# Side-chain swaps in a minibinder against a bacterial HD domain-containing protein

The starting design was a 94-residue minibinder that lay against a bacterial HD domain-containing protein, mainly through its second and third helices. All structures and binding outcomes described here came from computation, not experiment.

Target sequence: MMDRIIEEVKEILKEEMLFESTGHDYWHVLRVYNNALLLIKEESQTHQVNEDVIRLAALLHDIGDYKITGSETEEIEKPIAILNQLRVDKKIIEQVVQIIGEISFRKQKNKLSSIESQIVQDADRLDAIGAIGIARAFAYGGAKNREIWNPNDPPKKNMSKEEYINNKGNTINHFYEKLLLLKDQMNTKTAKKIAVRRHQFMEMFLQQFYAEWNGDR

Starting binder sequence: SEEEELEILLRILGDDEENRRFLRYLFLMLRLFDDEENFKKFLRRRIFMYFNDDDDDDFDEDDFDDIELSPAQEFVVQRLLDMFRRYQRRRRRQ

The two are predicted to dock like this:
Amino acid sequence: MMDRIIEEVKEILKEEMLFESTGHDYWHVLRVYNNALLLIKEESQTHQVNEDVIRLAALLHDIGDYKITGSETEEIEKPIAILNQLRVDKKIIEQVVQIIGEISFRKQKNKLSSIESQIVQDADRLDAIGAIGIARAFAYGGAKNREIWNPNDPPKKNMSKEEYINNKGNTINHFYEKLLLLKDQMNTKTAKKIAVRRHQFMEMFLQQFYAEWNGDR
Amino acid sequence: SEEEELEILLRILGDDEENRRFLRYLFLMLRLFDDEENFKKFLRRRIFMYFNDDDDDDFDEDDFDDIELSPAQEFVVQRLLDMFRRYQRRRRRQ
Repeated sequence: MMDRIIEEVKEILKEEMLFESTGHDYWHVLRVYNNALLLIKEESQTHQVNEDVIRLAALLHDIGDYKITGSETEEIEKPIAILNQLRVDKKIIEQVVQIIGEISFRKQKNKLSSIESQIVQDADRLDAIGAIGIARAFAYGGAKNREIWNPNDPPKKNMSKEEYINNKGNTINHFYEKLLLLKDQMNTKTAKKIAVRRHQFMEMFLQQFYAEWNGDR
Repeated sequence: SEEEELEILLRILGDDEENRRFLRYLFLMLRLFDDEENFKKFLRRRIFMYFNDDDDDDFDEDDFDDIELSPAQEFVVQRLLDMFRRYQRRRRRQ
């Protein structure tokens, strides 16, 4: 039953999100979903986790993204509409929307209340780092007309959410302002392990990047 | 109307984009619940978590029913419960 609903959700997402160029596309959602499946598998060995709610929340977390839709309410309304269309039980819809809402509508320091929310957030954050994370950062930067790097414009520390959103900077600075911090912000032990490897790859990338920038290698 | 309620609550909580998005989310959650006590528990927990920036793990999931909200936060909870009751009455007529 749930496996059929998952495949129908994927088909709906494919039609609505395919060909997005900012790194919030259908393929990003599938990678987050696959990250979530890995985290479920490993974390369920020591915790009880609600797999079905996590699977749905991972797939539906980006469908109504305000940065894409321009609508503040679509982040919640679209998941509700999709799950109602597929006749998902109302209690499951409530749980999925609570996870999405907890991740999307929180202050930066707020803790996540459940293992399910932690897994979904970790799954999403993992796709922001590593080789694919690097590619996504430059794709997004290009879409926003950011420079690749500007050595005269150093990374900014302790930005407010408004300053962070309005920061035009350069994409290399984004590594120091956010991406290189993510491994220490993972909630689950499994995500921390994966993030260390992806973080190390980004450090290797930067090392080579600076060498090429300077004409050294 | 919901827009009038939103502006009232924003005056109390502070009118910024983050709070506006949070309140709109709560208005949508209002429509998902059927039981007032469950909605009240959800509201108290969610509002507490949203405004509490303490990194310490001094709360337990089972303890959310006994949390103390500020007077402003209690006002927000009561306004949303009033909206919930009005929504439920309209829904029954249809």

Along binder helix 2, R21 and R24 formed salt bridges with target E75 and E72, while Y25, L28, M29 and L32 covered a surface that included target I76, I80, V97 and F105. Binder helix 3 ran past target Q98 and E102 toward the loop spanning R106 to S113. Every swap was made in the binder, and each variant was compared with the parent sequence, meaning the best design up to that point.

## Trial 1: N19D

In silico, N19D left affinity for the target about the same. Binder N19, in helix 2, had only grazed target K107, whereas the aspartate formed a salt bridge with it. Backbone hydrogen bonds from binder L32 and Y50 to target K90 and N110 disappeared, possibly offsetting the gain. The parent sequence was kept.

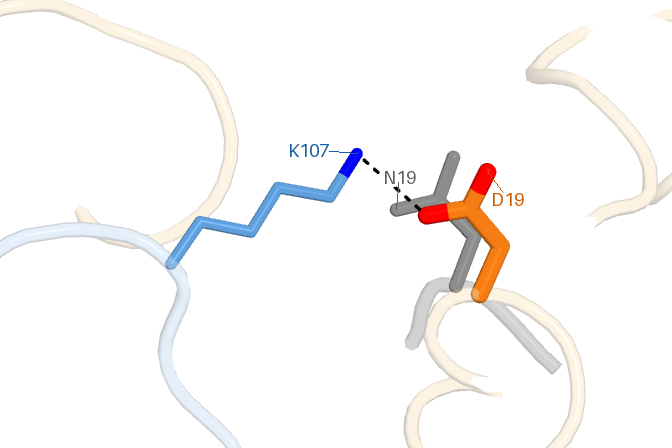
N19D near target K107, with the old side chain in gray, the new one in orange and target residues in blue. Each close-up shows one of several predicted models, with close polar atoms joined by dashes; some don't hold up in repeat predictions, and the text doesn't count them.

## Trial 2: F33M

The short version for F33M was likely better binding. In the loop after binder helix 2, the phenylalanine had made only glancing contact with target E94 and Q98. Methionine settled against E94, perhaps because a flexible chain fitted there more easily than a rigid ring. F33M entered the parent sequence.

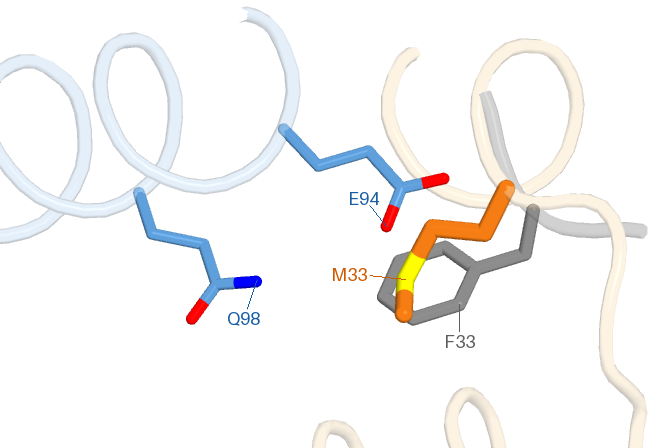
F33M beside target E94 and Q98.

## Trial 3: D53P

D53P, in the binder loop after helix 3, was predicted to disfavor binding. The aspartate had brushed target K109, and the proline merely brushed target N110. These faint contacts did not explain the result, although losing a negative charge near lysines or stiffening the loop could have contributed. The swap was dropped.

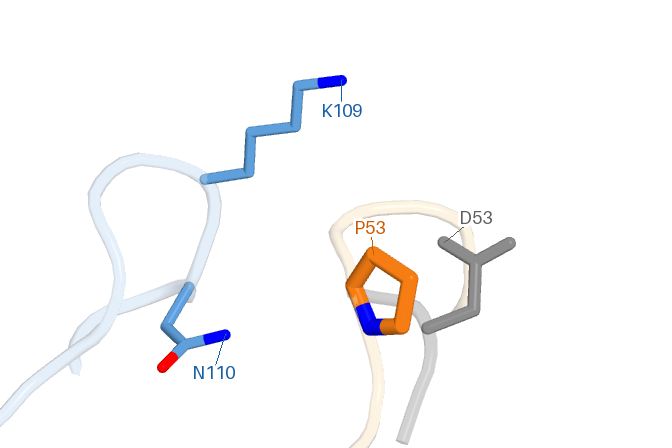
D53P near target K109 and N110.

## Trial 4: R21V

Of the parent sequence and the R21V variant, the better predicted binder was the parent, by a wide margin. Binder R21 had reached from helix 2 to lie against target E72 and F105 and pair with E75. With valine, the binder could not be placed reliably on the target. A short, uncharged side chain presumably could not replace that combination of reach and charge. R21 stayed.

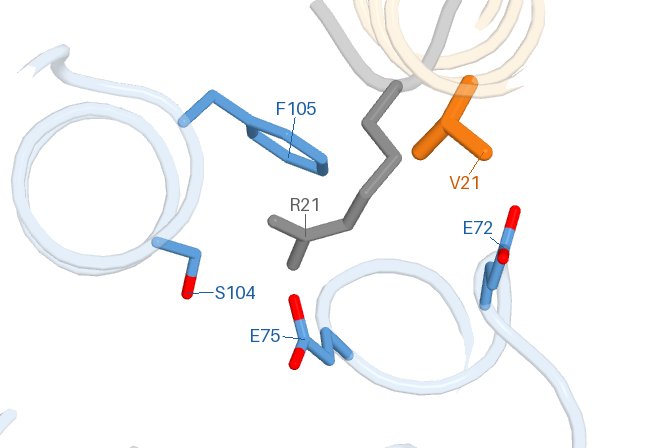
R21V with target E72, E75, S104 and F105.

## Trial 5: L32M and Y50F

The modelled binding of the L32M/Y50F variant fell far below that of the parent sequence. Binder L32, at the end of helix 2, had rested on target I93, E94 and V97, and Y50, in helix 3, on target F105, R106 and K107. The variant yielded no dependable bound structure, and the loss could not be assigned to either swap alone. Neither was kept.

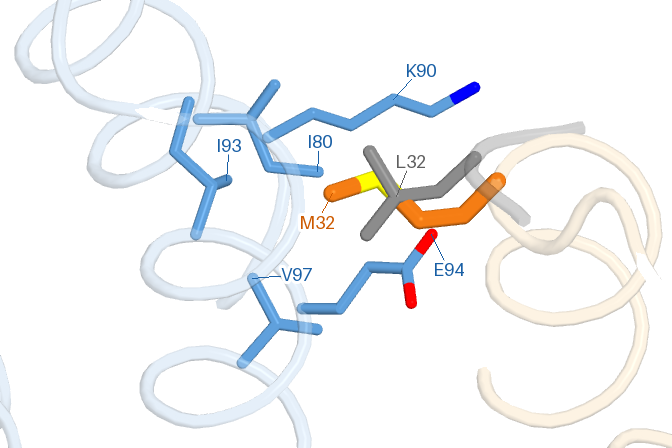
L32M with target I80, K90, I93, E94 and V97.

## Trial 6: Y50R

In silico, Y50R did not appreciably alter affinity. Arginine retained the tyrosine's contact with target F105 but gave up R106, K107 and the backbone hydrogen bond to N110. Elsewhere, binder E17 gained a hydrogen bond to target Y66 and binder F22 met F105, while binder R46 lost its bond to the F105 backbone. Gains and losses apparently balanced, and the parent sequence stood.

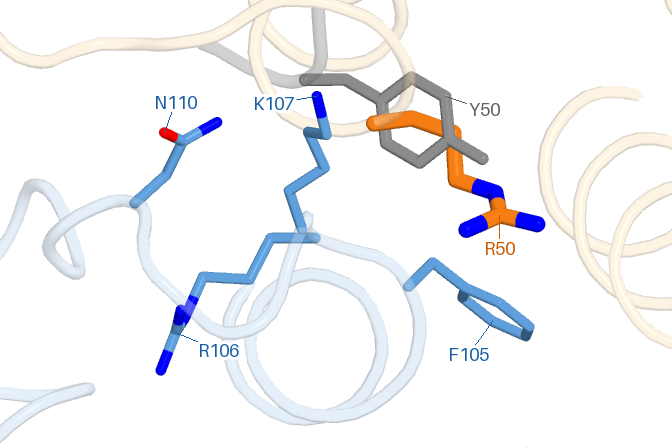
Y50R with target F105, R106, K107 and N110.

## Trial 7: E17S

For E17S, the prediction was essentially no change in binding. Binder E17, in helix 2, had sat near the like charge of target E72, and serine made no lasting target contact. Binder E18 gained a salt bridge with target K161, while binder M49 lost touch with target K111. Removing the apparent repulsion brought no net benefit, so E17 remained.

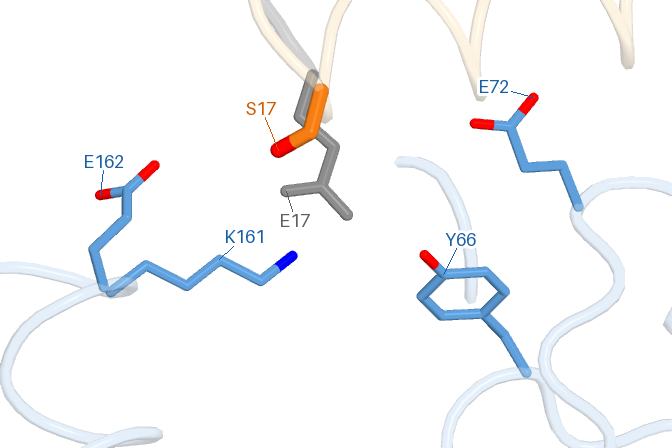
E17S near target Y66, E72, K161 and E162.

## Trial 8: L32M and R45S

Together, L32M and R45S were computed to disfavor binding. Methionine kept target I93 and E94 and added I80, but lost V97 and the backbone hydrogen bond to K90. In binder helix 3, serine lost the arginine's hydrogen bond to the target S113 backbone. The salt bridge from binder D34 to target K90 also vanished. L32M had now appeared in two weaker variants, but never alone, so its share remained uncertain. Both swaps were discarded.

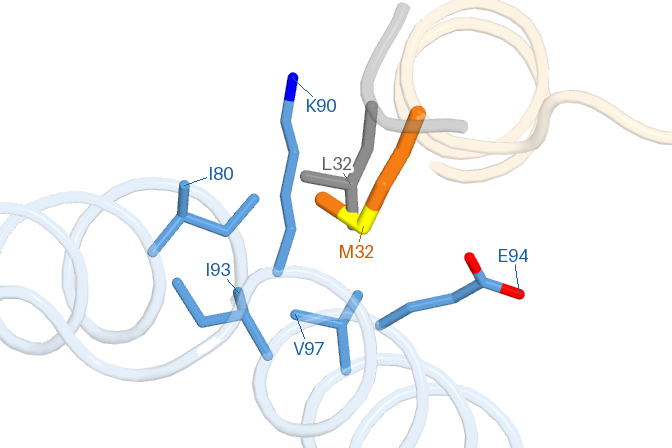
L32M shown against target I80, K90, I93, E94 and V97.

## Trial 9: L28I and E61L

Between the parent sequence and the L28I/E61L variant, the better predicted binder was the variant. In binder helix 2, isoleucine touched the same target residues as leucine had: T73, I76 and E77. At binder loop position 61, leucine lay against target S113, which glutamate had scarcely reached. Binder R31 also gained a salt bridge with target E77, and binder E17 a hydrogen bond to target Y66. Closer packing may have helped, but neither swap was tested alone. Both were carried forward.

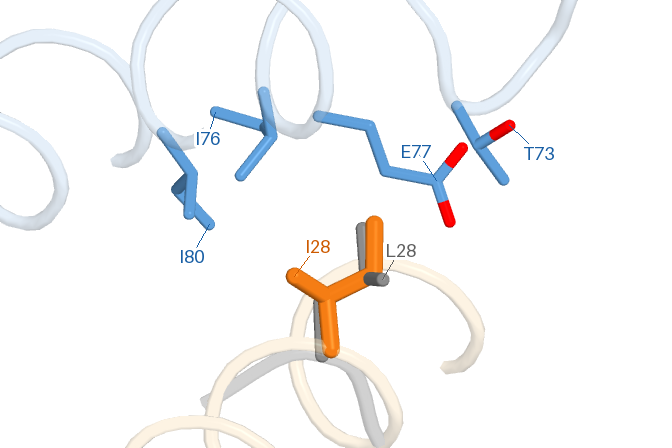
L28I with target T73, I76, E77 and I80.

## Trial 10: Y50R

The Y50R variant's predicted binding outperformed that of the updated parent sequence. Arginine only skimmed target F105, R106 and K107, where tyrosine had made firm contact, and binder R46 lost its bonds to the target G101 and F105 backbone. However, binder F22 gained F105, and binder M49 gained contact with target N110 and a backbone-to-backbone hydrogen bond with K107.

The benefit seemed to come from rearranged neighbors. Since the same swap had been neutral in trial 6, its effect apparently depended on having L28I, E61L or both. Y50R was adopted.

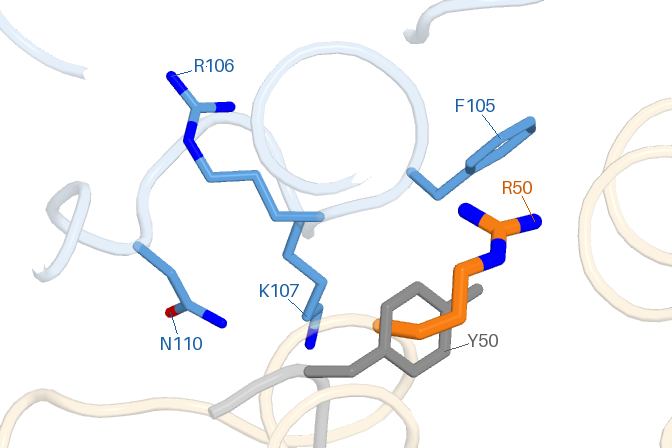
Y50R beside target F105, R106, K107 and N110.

## Trial 11: D53P

In silico, D53P lowered affinity for the target. In this parent sequence, binder D53 formed salt bridges with target K107 and K109, whereas proline made only slight contact with K107. Binder M49 and N52 also lost backbone hydrogen bonds to target K107 and N110. Both D53P results were consistent with this lysine-rich target loop preferring an acidic, less constrained partner. D53 was retained.

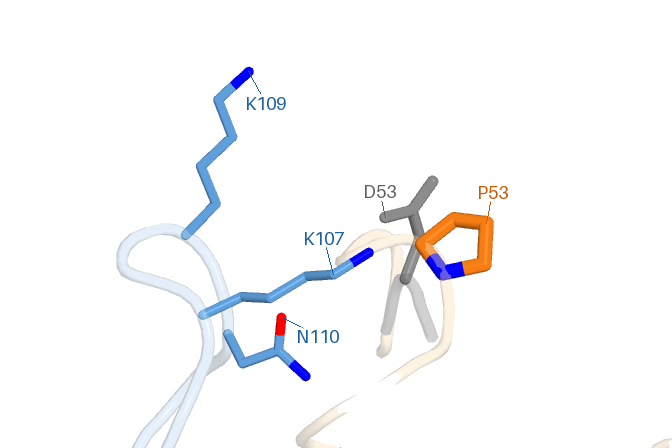
D53P near target K107, K109 and N110.

## Trial 12: R46M

R46M came out as likely better binding. Methionine in binder helix 3 kept the arginine's contact with target E102 but gave up their salt bridge. Binder R45 gained a hydrogen bond to target Q98, and binder M49 came to rest on target E102 and R106, leaving its packing with N110. A smaller, neutral side chain may have let these neighbors fit better. R46M joined the parent sequence.

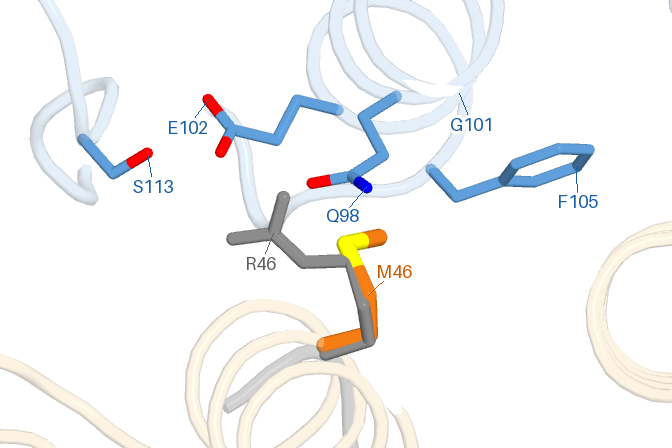
R46M with target Q98, G101, E102, F105 and S113.

## Trial 13: D54E

D54E, in the binder loop after helix 3, had a neutral influence on predicted binding. The longer glutamate preserved the hydrogen bonds to target N110 and the K111 backbone, and added packing against K111. Elsewhere, binder E18 lost its salt bridge with target K161. Either acid appeared to suit the position, and the parent sequence was unchanged.

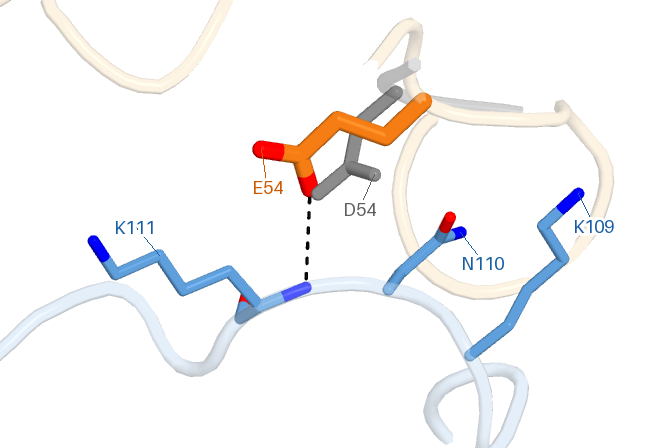
D54E with target K109, N110 and K111.

## Trial 14: R50Y

Of the parent sequence and the R50Y variant, the parent was expected to bind better. Tyrosine still lay against target F105 but lacked the hydrogen bond that arginine now made to its backbone. Binder D53 lost its salt bridge with target K107, and binder D54 its hold on target N110. As in trial 10, position 50 seemed to act partly through its neighbors. R50 stayed.

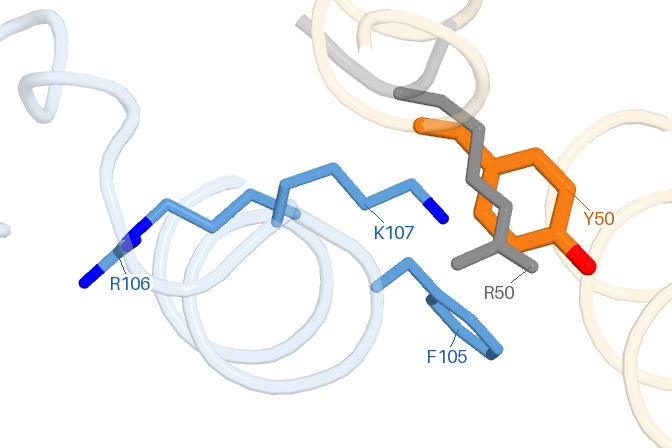
R50Y with target F105, R106 and K107.

## Trial 15: L32I

The L32I variant's modelled binding paralleled that of the parent sequence. Isoleucine touched target I80 in place of I93 and E94, and the backbone hydrogen bond to target K90 was lost. One nonpolar contact may have substituted for the others, suggesting that this bond was dispensable. The swap was not adopted.

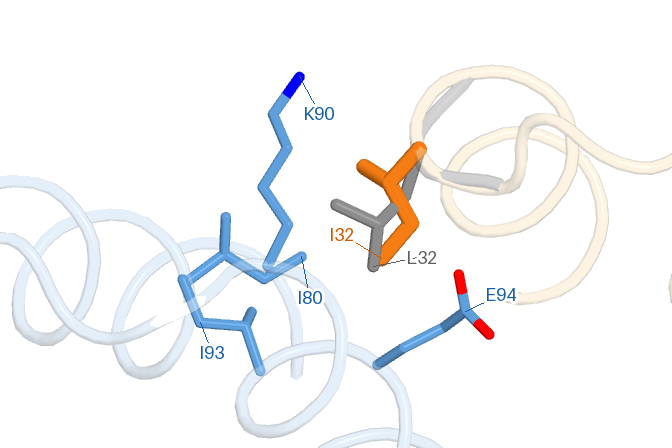
L32I with target I80, K90, I93 and E94.

## Trial 16: E18Y

In silico, E18Y had little effect on affinity. In binder helix 2, tyrosine exchanged the glutamate's salt bridge with target K161 for contact with target F105 and a hydrogen bond to the S104 backbone. Binder D55 gained a salt bridge with target K109, while binder R50 lost its bond to F105. The exchange appeared even, and E18 was kept.

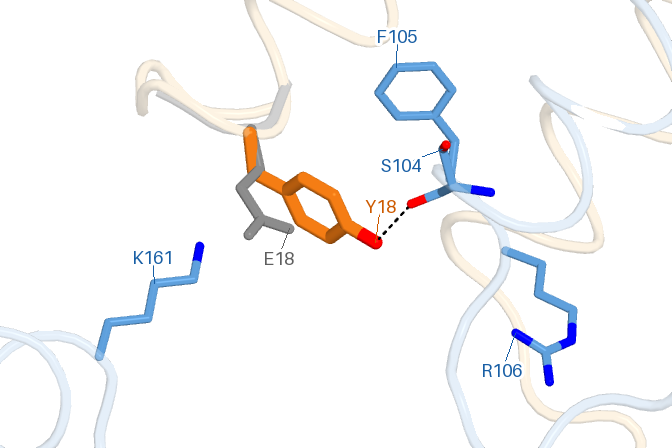
E18Y with target S104, F105, R106 and K161.

## Trial 17: R20I

For R20I, the likely result was no change in binding. Isoleucine in binder helix 2 still rested on target E72 but could not form the arginine's salt bridge, while binder D55 gained one with target K109. The lost pairing may have been redundant, since binder R24 also paired with E72. The parent sequence was retained.

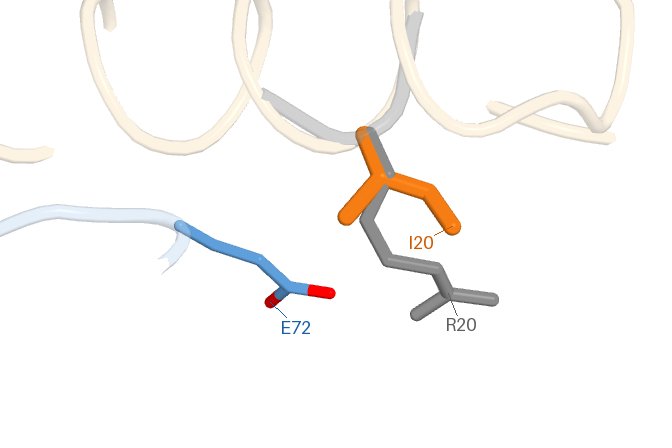
R20I beside target E72.

## The resulting design

The best design came from trial 12 and carried L28I, F33M, R46M, Y50R and E61L. It was predicted to bind far better than the starting design, with a confidently modelled interface.

Final binder sequence: SEEEELEILLRILGDDEENRRFLRYLFIMLRLMDDEENFKKFLRRMIFMRFNDDDDDDFDLDDFDDIELSPAQEFVVQRLLDMFRRYQRRRRRQ

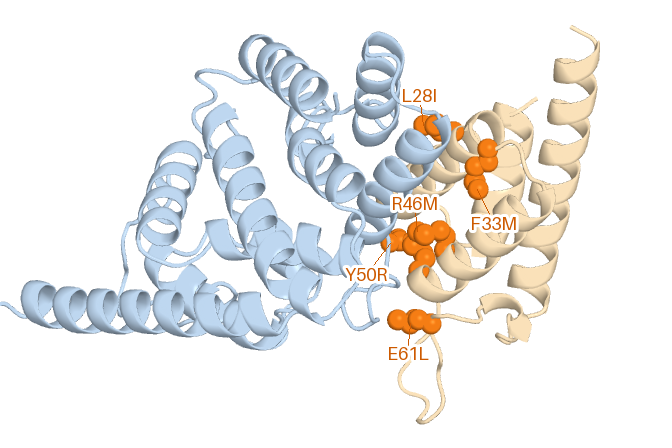
The whole final complex, with the target in pale blue, the binder in pale orange and side chains that differ from the start as orange spheres.

## What the predictions favored

At the acidic patch of target E72 and E75, the predictions favored long, positive side chains, above all binder R21, accompanied by R24. Binder positions 17, 18, 19 and 20 each tolerated the swap tried there.

Across target I76, V97, F105 and their surroundings, the favored design placed aromatic and nonpolar residues: binder F22, Y25, I28, M29 and L32, for which isoleucine served about as well. Methionine was preferred at binder position 33, against target E94, and at 46, against target E102, where binder R45 supplied the salt bridge.

Along the target loop from R106 to S113, the favored arrangement combined backbone hydrogen bonds from binder M49, N52 and D54 with acidic residues at 53 and 54 and nearby packing by L61. Arginine was preferred at position 50, but only once I28 and L61 were present.

The predictions argued against valine at binder position 21, proline at 53, and L32M combined with either Y50F or R45S. A salt bridge gained or lost was by itself a poor guide to predicted binding.